# Substitutions in a minibinder against ADP-ribose pyrophosphatase

The starting design was a 68-residue, two-helix minibinder aimed at an ADP-ribose pyrophosphatase from Eubacteriales. The structures and all effects on binding described here were computed, not measured.

Target sequence: MKKVEEKVMYKGKWISLKETTYKTENGDEVKWESIERTNTNKSVVIVSKLVPSNRYLFIKQYRPAIDNYIIGFPAGLVEGENLEEEALRELREETGYKGKIKGISPVINSNAALLTDTVRVVSAEIDENDEENLNPKQQLEAEEEIEVILVKRDDVKAFLLEEQKKGTAMGIGPWYIFCGLDNF

Starting design: SEELRQQIEQVAEMIEQLTEQLEDLMEQAQNTDDPQERMQLMEQANEVSEMILMGWMMYLILKDELDN

A model of the two together, with the target as the first chain:
Amino acid sequence: MKKVEEKVMYKGKWISLKETTYKTENGDEVKWESIERTNTNKSVVIVSKLVPSNRYLFIKQYRPAIDNYIIGFPAGLVEGENLEEEALRELREETGYKGKIKGISPVINSNAALLTDTVRVVSAEIDENDEENLNPKQQLEAEEEIEVILVKRDDVKAFLLEEQKKGTAMGIGPWYIFCGLDNF
Amino acid sequence: SEELRQQIEQVAEMIEQLTEQLEDLMEQAQNTDDPQERMQLMEQANEVSEMILMGWMMYLILKDELDN
Repeated sequence: MKKVEEKVMYKGKWISLKETTYKTENGDEVKWESIERTNTNKSVVIVSKLVPSNRYLFIKQYRPAIDNYIIGFPAGLVEGENLEEEALRELREETGYKGKIKGISPVINSNAALLTDTVRVVSAEIDENDEENLNPKQQLEAEEEIEVILVKRDDVKAFLLEEQKKGTAMGIGPWYIFCGLDNF
Repeated sequence: SEELRQQIEQVAEMIEQLTEQLEDLMEQAQNTDDPQERMQLMEQANEVSEMILMGWMMYLILKDELDN
């Protein structure tokens, strides 16, 4: 398949709707709609754990697009040149916690049929006894509403079940990972 | 622990199998000239991509648990 033409259908402040025309090997033209961000299509999702209490860090965040609160992990857009530094800064801004990187995934396209976005998963460790973590302070933008929730590893499944019962939406991963881990 | 090591190996194998499946789905989508078949293959590719993302989250969590 070969890209022939690209047209901006709508350009907003933060996203563009594009239509791409491709030519198949058979010579047919196919049109595809996609959403592209105006700055960067790179993002991180940060799975973090506080030590020594063995508590996982979740966020509960209001998302206008679904008009609901959602349980997930801290996440944000990055430029990608200093991924570790950018991820730790995102964690600090959304949660107030200073962490250190433990692991990083390859680049993943999470919805390549619609979005140009890529994701890297980052695992981080938070030392609870670090002076900077004793009184964490969020640095949220005016449009952000984020609650930090710390849950002991053994209580995570019960926490997710209770949130689901309340009608809270579930972000990518928390349910399947922690409920699935009980089955491995 | 031995249980954690087994879980890590199982998740790593799952990620590998899903990655191969994604590559196969993308190849099929490139080679079809039926727009409806291509759309269905791309929807399947998106589902597999989400599973790979969840797999990497699982892998990293399990690795951290083993190290502690």

The binder's second helix made nearly all the contacts. Its L53, W56, M57, L60 and I61 covered a largely hydrophobic surface that included target V45, V47, I108, V119, V121 and I177. Toward one end of the helix, binder R38 and M42 lay against target W32. At the other, binder D64 and E65 formed salt bridges with target K49 and R153.

## 1. N46G

N46G ranked about level with the starting design and was not kept. Binder N46 had hydrogen-bonded to target N111 and rested against A113, whereas glycine only grazed that loop. Binder S49 also lost its bond to the backbone of target N109, so both bonds appeared dispensable.

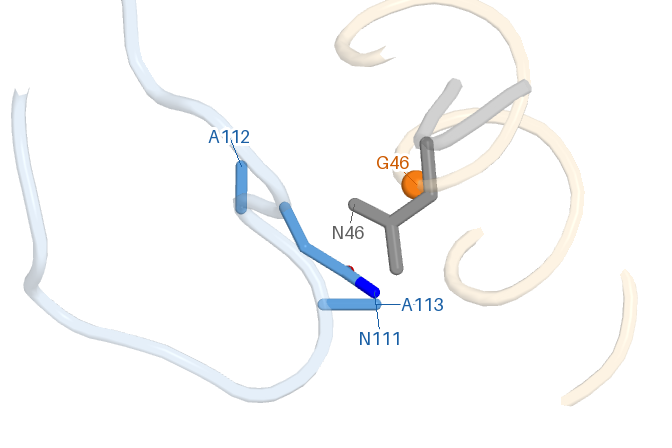
N46G beside target N111, A112 and A113, with the old side chain gray, the new one orange and target residues blue. These views use one predicted model apiece and draw its polar contacts as dashes; a bond that most other predictions lack is treated as absent in the text.

## 2. M57E/L60P/I61P/N68Q

M57E/L60P/I61P/N68Q scored far below the starting design and could not be placed reliably on the target. Binder M57, L60 and I61 had covered target V45, V47, F73, V121 and I177, while N68 was peripheral. A charge facing this hydrophobic patch and two helix-breaking prolines were all plausible causes.

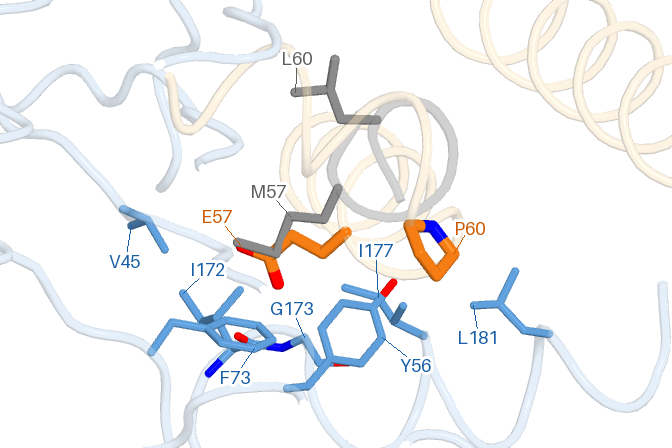
M57E and L60P, laid onto the earlier design's pose, with target V45, F73 and I177.

## 3. M39L

M39L left predicted binding essentially unchanged and was set aside. Methionine and leucine both merely brushed target W32, so there was probably little to gain or lose.

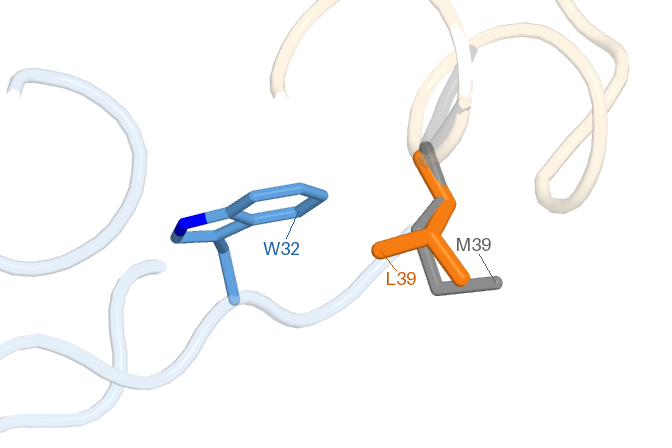
M39L near target W32.

## 4. Q30M

Q30M ranked better than the starting design and became the best design so far. On the binder's first helix, glutamine had hardly reached target M1, but methionine settled against both M1 and Y22. This nonpolar packing apparently outweighed the loss of hydrogen bonds from binder D33 and S49 to target N26 and N109.

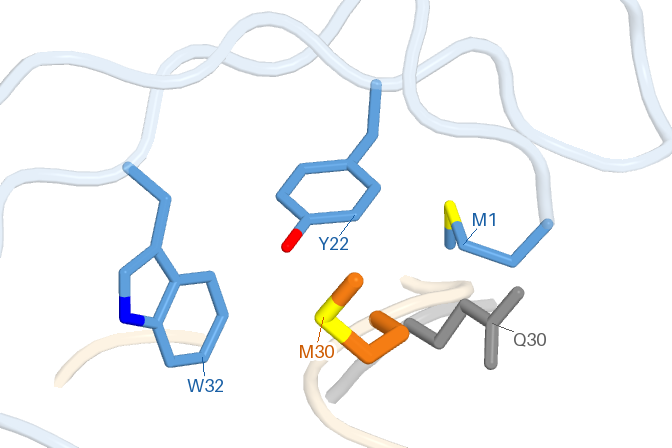
Q30M with target M1, Y22 and W32, the old binder laid onto the new pose.

## 5. L53M/E65K

With L53M/E65K, predicted binding was far weaker than for the Q30M design. Binder L53 had touched target I108, V119 and I172, of which methionine kept only V119. Binder E65 had bonded to target Y56 and paired with R153, while lysine found no stable partner. Poorer packing and a positive charge near arginine could both have contributed.

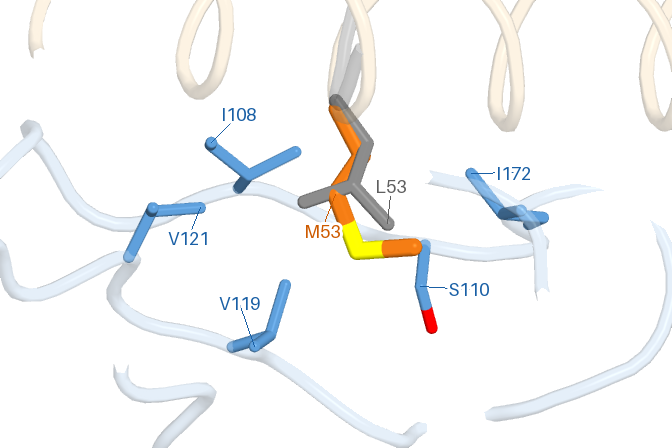
L53M with target I108, V119 and I172.

## 6. I52L

I52L scored below the best design so far. Both side chains only skimmed target I108. Elsewhere, the binder gained hydrogen bonds to the backbone of target N109 and A112 and lost some packing on W32 and A113, but these mixed changes did not clearly explain the result.

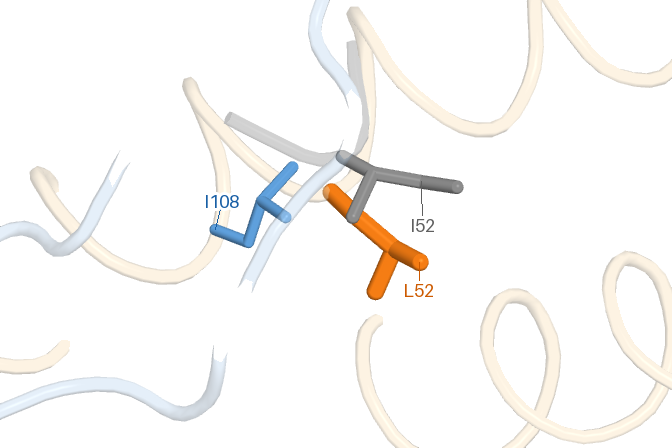
I52L near target I108.

## 7. E50F

Predicted binding weakened with E50F. Phenylalanine lay against target I172 just as glutamate had, and binder M58 gained contact with target L181. The contacts offered no clear cause, though a bulky aromatic ring may have suited this position less well than a flexible, polar side chain.

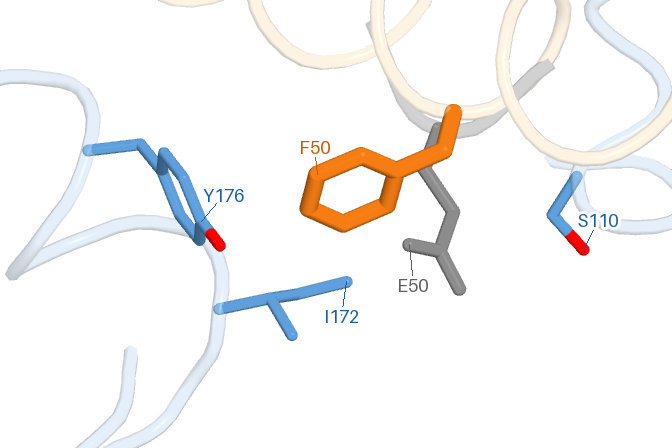
E50F with target S110, I172 and Y176.

## 8. L53M

On its own, L53M ranked worse than the Q30M design. Methionine retained target I108 and V119 but lost I172, a possible reason for the drop, and binder E65 no longer bonded to target Y56. The decline was smaller than in mutant 5, suggesting that E65K had added its own cost there.

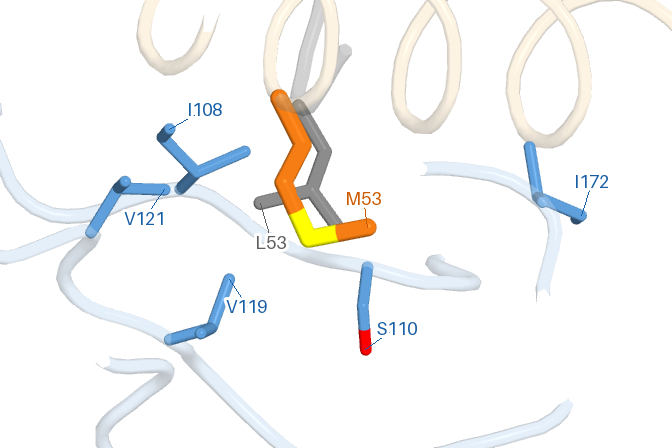
L53M among target I108, V119, V121 and I172.

## 9. S49D/G55N

S49D/G55N scored far above the Q30M design and replaced it as the best design so far. Binder S49 had sat loosely beside a target loop, whereas aspartate nestled against S110 and N111 and hydrogen-bonded to the backbone of A112. Binder G55 had made no lasting contact, but asparagine touched and hydrogen-bonded to target Y176, which binder M51 now also reached.

Aspartate is a good acceptor for backbone amides, and asparagine can pair with a tyrosine hydroxyl. Either could have driven the gain, since neither was tested alone.

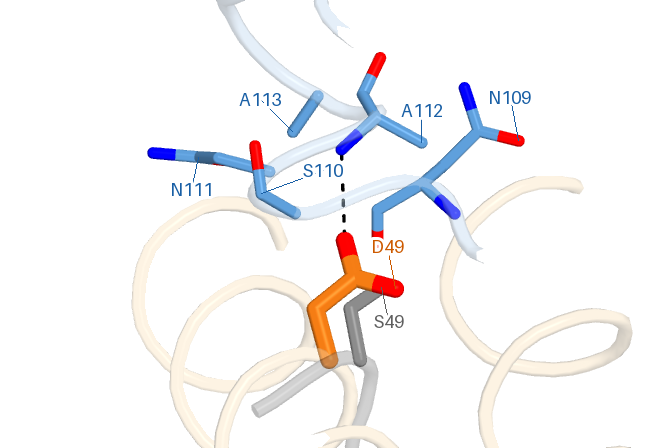
S49D with target S110, N111 and A112.

## 10. M54A

M54A made no appreciable difference to the ranking and was not adopted. Alanine gave up methionine's contacts with target I172 and G173 while keeping Y176, so a long side chain seemed unnecessary here.

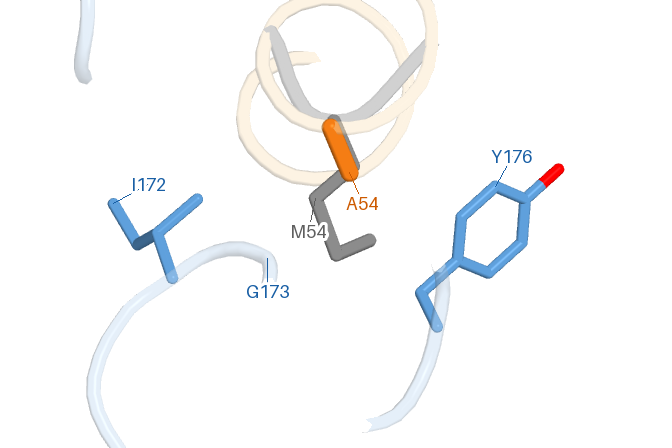
M54A with target I172, G173 and Y176.

## 11. M42K/E50R/M58V/E65D

Predicted binding was stronger with M42K/E50R/M58V/E65D, and all four substitutions were carried forward. Three preserved their contacts: binder K42 with target W32 and A113, R50 with target I172, and V58 with target Y176, I177 and L181. The long stems of lysine and arginine can pack much as methionine does.

Binder D65 traded the glutamate's links to target Y56 and R153 for a salt bridge with K49, and binder D64 gained contact with target K102. The improvement could not be assigned to any one substitution.

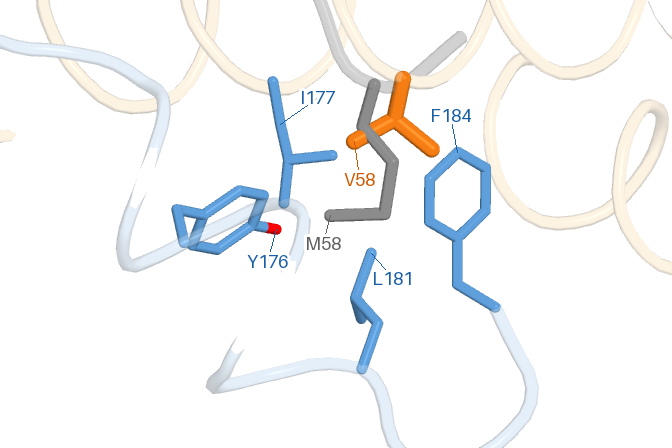
M58V with target Y176, I177, L181 and F184.

## 12. N31R/R38W/N55F/D64Y

N31R/R38W/N55F/D64Y ranked far worse than mutant 11, the best design so far. The pose shifted, and binder M26 and A29 came away from target W32. Binder R31 found no stable partner, although W38 added contacts with target M1 and Y22.

Binder F55 abandoned the hydrogen bond to target Y176 and lay on F184 instead. Binder Y64 bonded to target E125 but lost the salt bridge with K49. The added aromatic contacts apparently could not offset the lost polar pairings and altered fit.

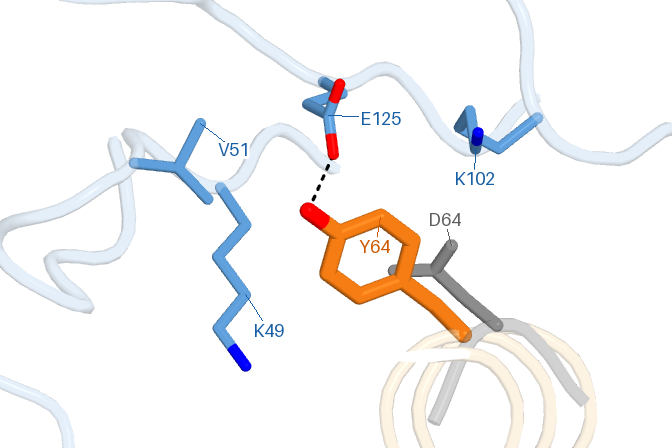
D64Y with target K49, K102 and E125.

## 13. L53T

L53T scored about the same as mutant 11, which remained the reference. The smaller threonine lost target V119 but held I172, while binder L60 reached target V122 and binder D64 paired with target K102. Methionine had lost I172 in both its mutants, hinting that this contact mattered more than side-chain size, though the backgrounds differed.

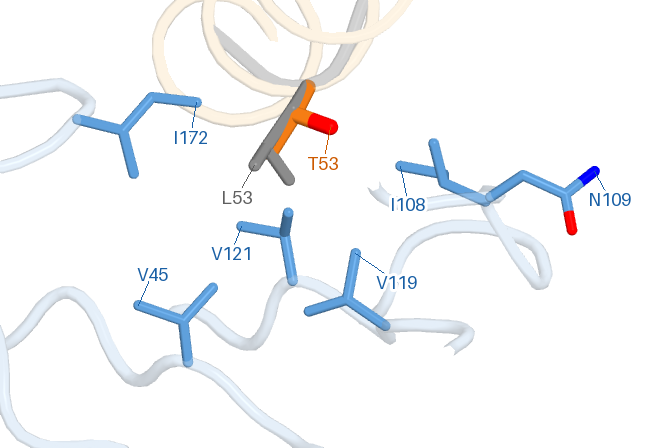
L53T with target I108, V119 and I172.

## 14. R38Y/D49I/D64S/D65N

For R38Y/D49I/D64S/D65N, predicted binding was far weaker, and no dependable pose emerged. Isoleucine could not reproduce binder D49's hydrogen bond to target A112, and neutral residues at 64 and 65 removed both salt bridges to target K49. Binder R38, which had rested on target V30 and W32, was also replaced. Losing several anchors together was the likely cause.

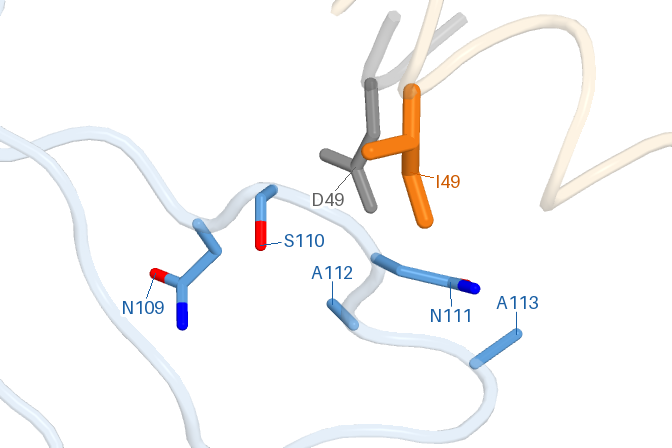
D49I with target S110, N111 and A112.

## 15. A29S/M51D/I61V/N68D

A29S/M51D/I61V/N68D fell far below the best design so far in the ranking. Binder S29 lost target W32, as did binder M26 and M30, and binder D51 lost target Y176. Valine at 61 kept target I177 but no longer reached V47, Y56 or F184. Binder D68, in place of a peripheral asparagine, paired with target K49 but sat near the like-charged E125. Thinner packing at three sites probably outweighed the new salt bridges, including one from binder D65 to target R153.

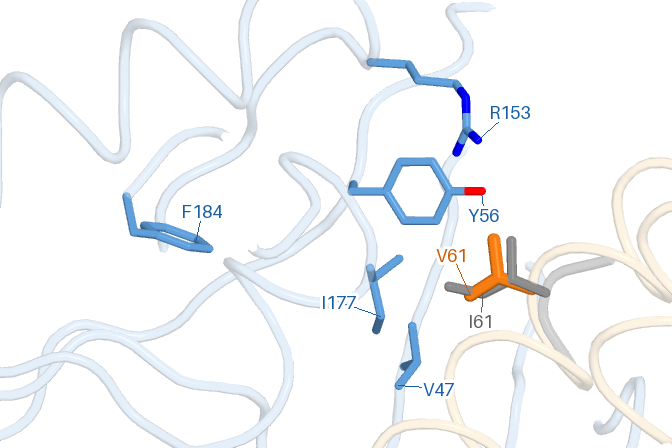
I61V with target V47, Y56, I177 and F184.

## The final design and what the target wants

Mutant 11 was the best overall, carrying Q30M/M42K/S49D/E50R/G55N/M58V/E65D. It ranked far better than the starting design, and its interface was predicted with confidence.

Final design: SEELRQQIEQVAEMIEQLTEQLEDLMEQAMNTDDPQERMQLKEQANEVDRMILMNWMVYLILKDDLDN

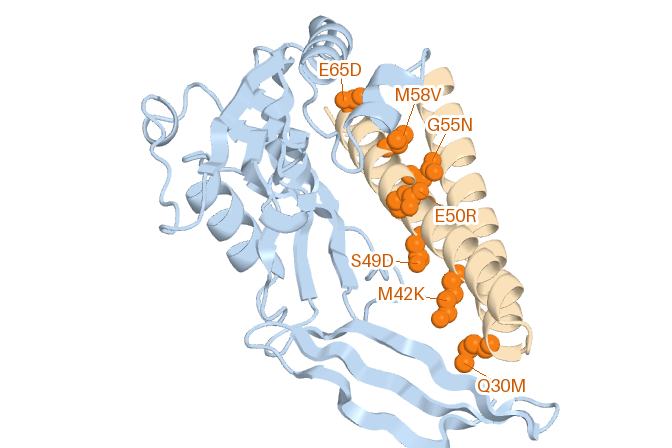
The final complex, with the target pale blue, the binder pale orange and the side chains that differ from the start as orange spheres.

The predictions favored an unbroken second helix with large hydrophobic residues at binder positions 56, 57, 60 and 61, covering the target surface around V47, I108, V121 and I177. Methionine at binder 30 extended the packing to target M1, Y22 and W32. The largest gain came from short polar residues introduced together, binder D49 at the target A112 backbone and N55 at target Y176. Acidic residues at binder 64 and 65 suited target K49, though that evidence came from combined substitutions.

Binder positions 39, 46 and 54 tolerated the replacements tried, and 53 accepted threonine. The predictions argued against F50, L52 and M53 in the binder. They also disfavored combinations that put prolines or charge into the hydrophobic face, reversed the charge at 65, removed the polar anchors, or thinned the packing on target W32, V47 and Y176.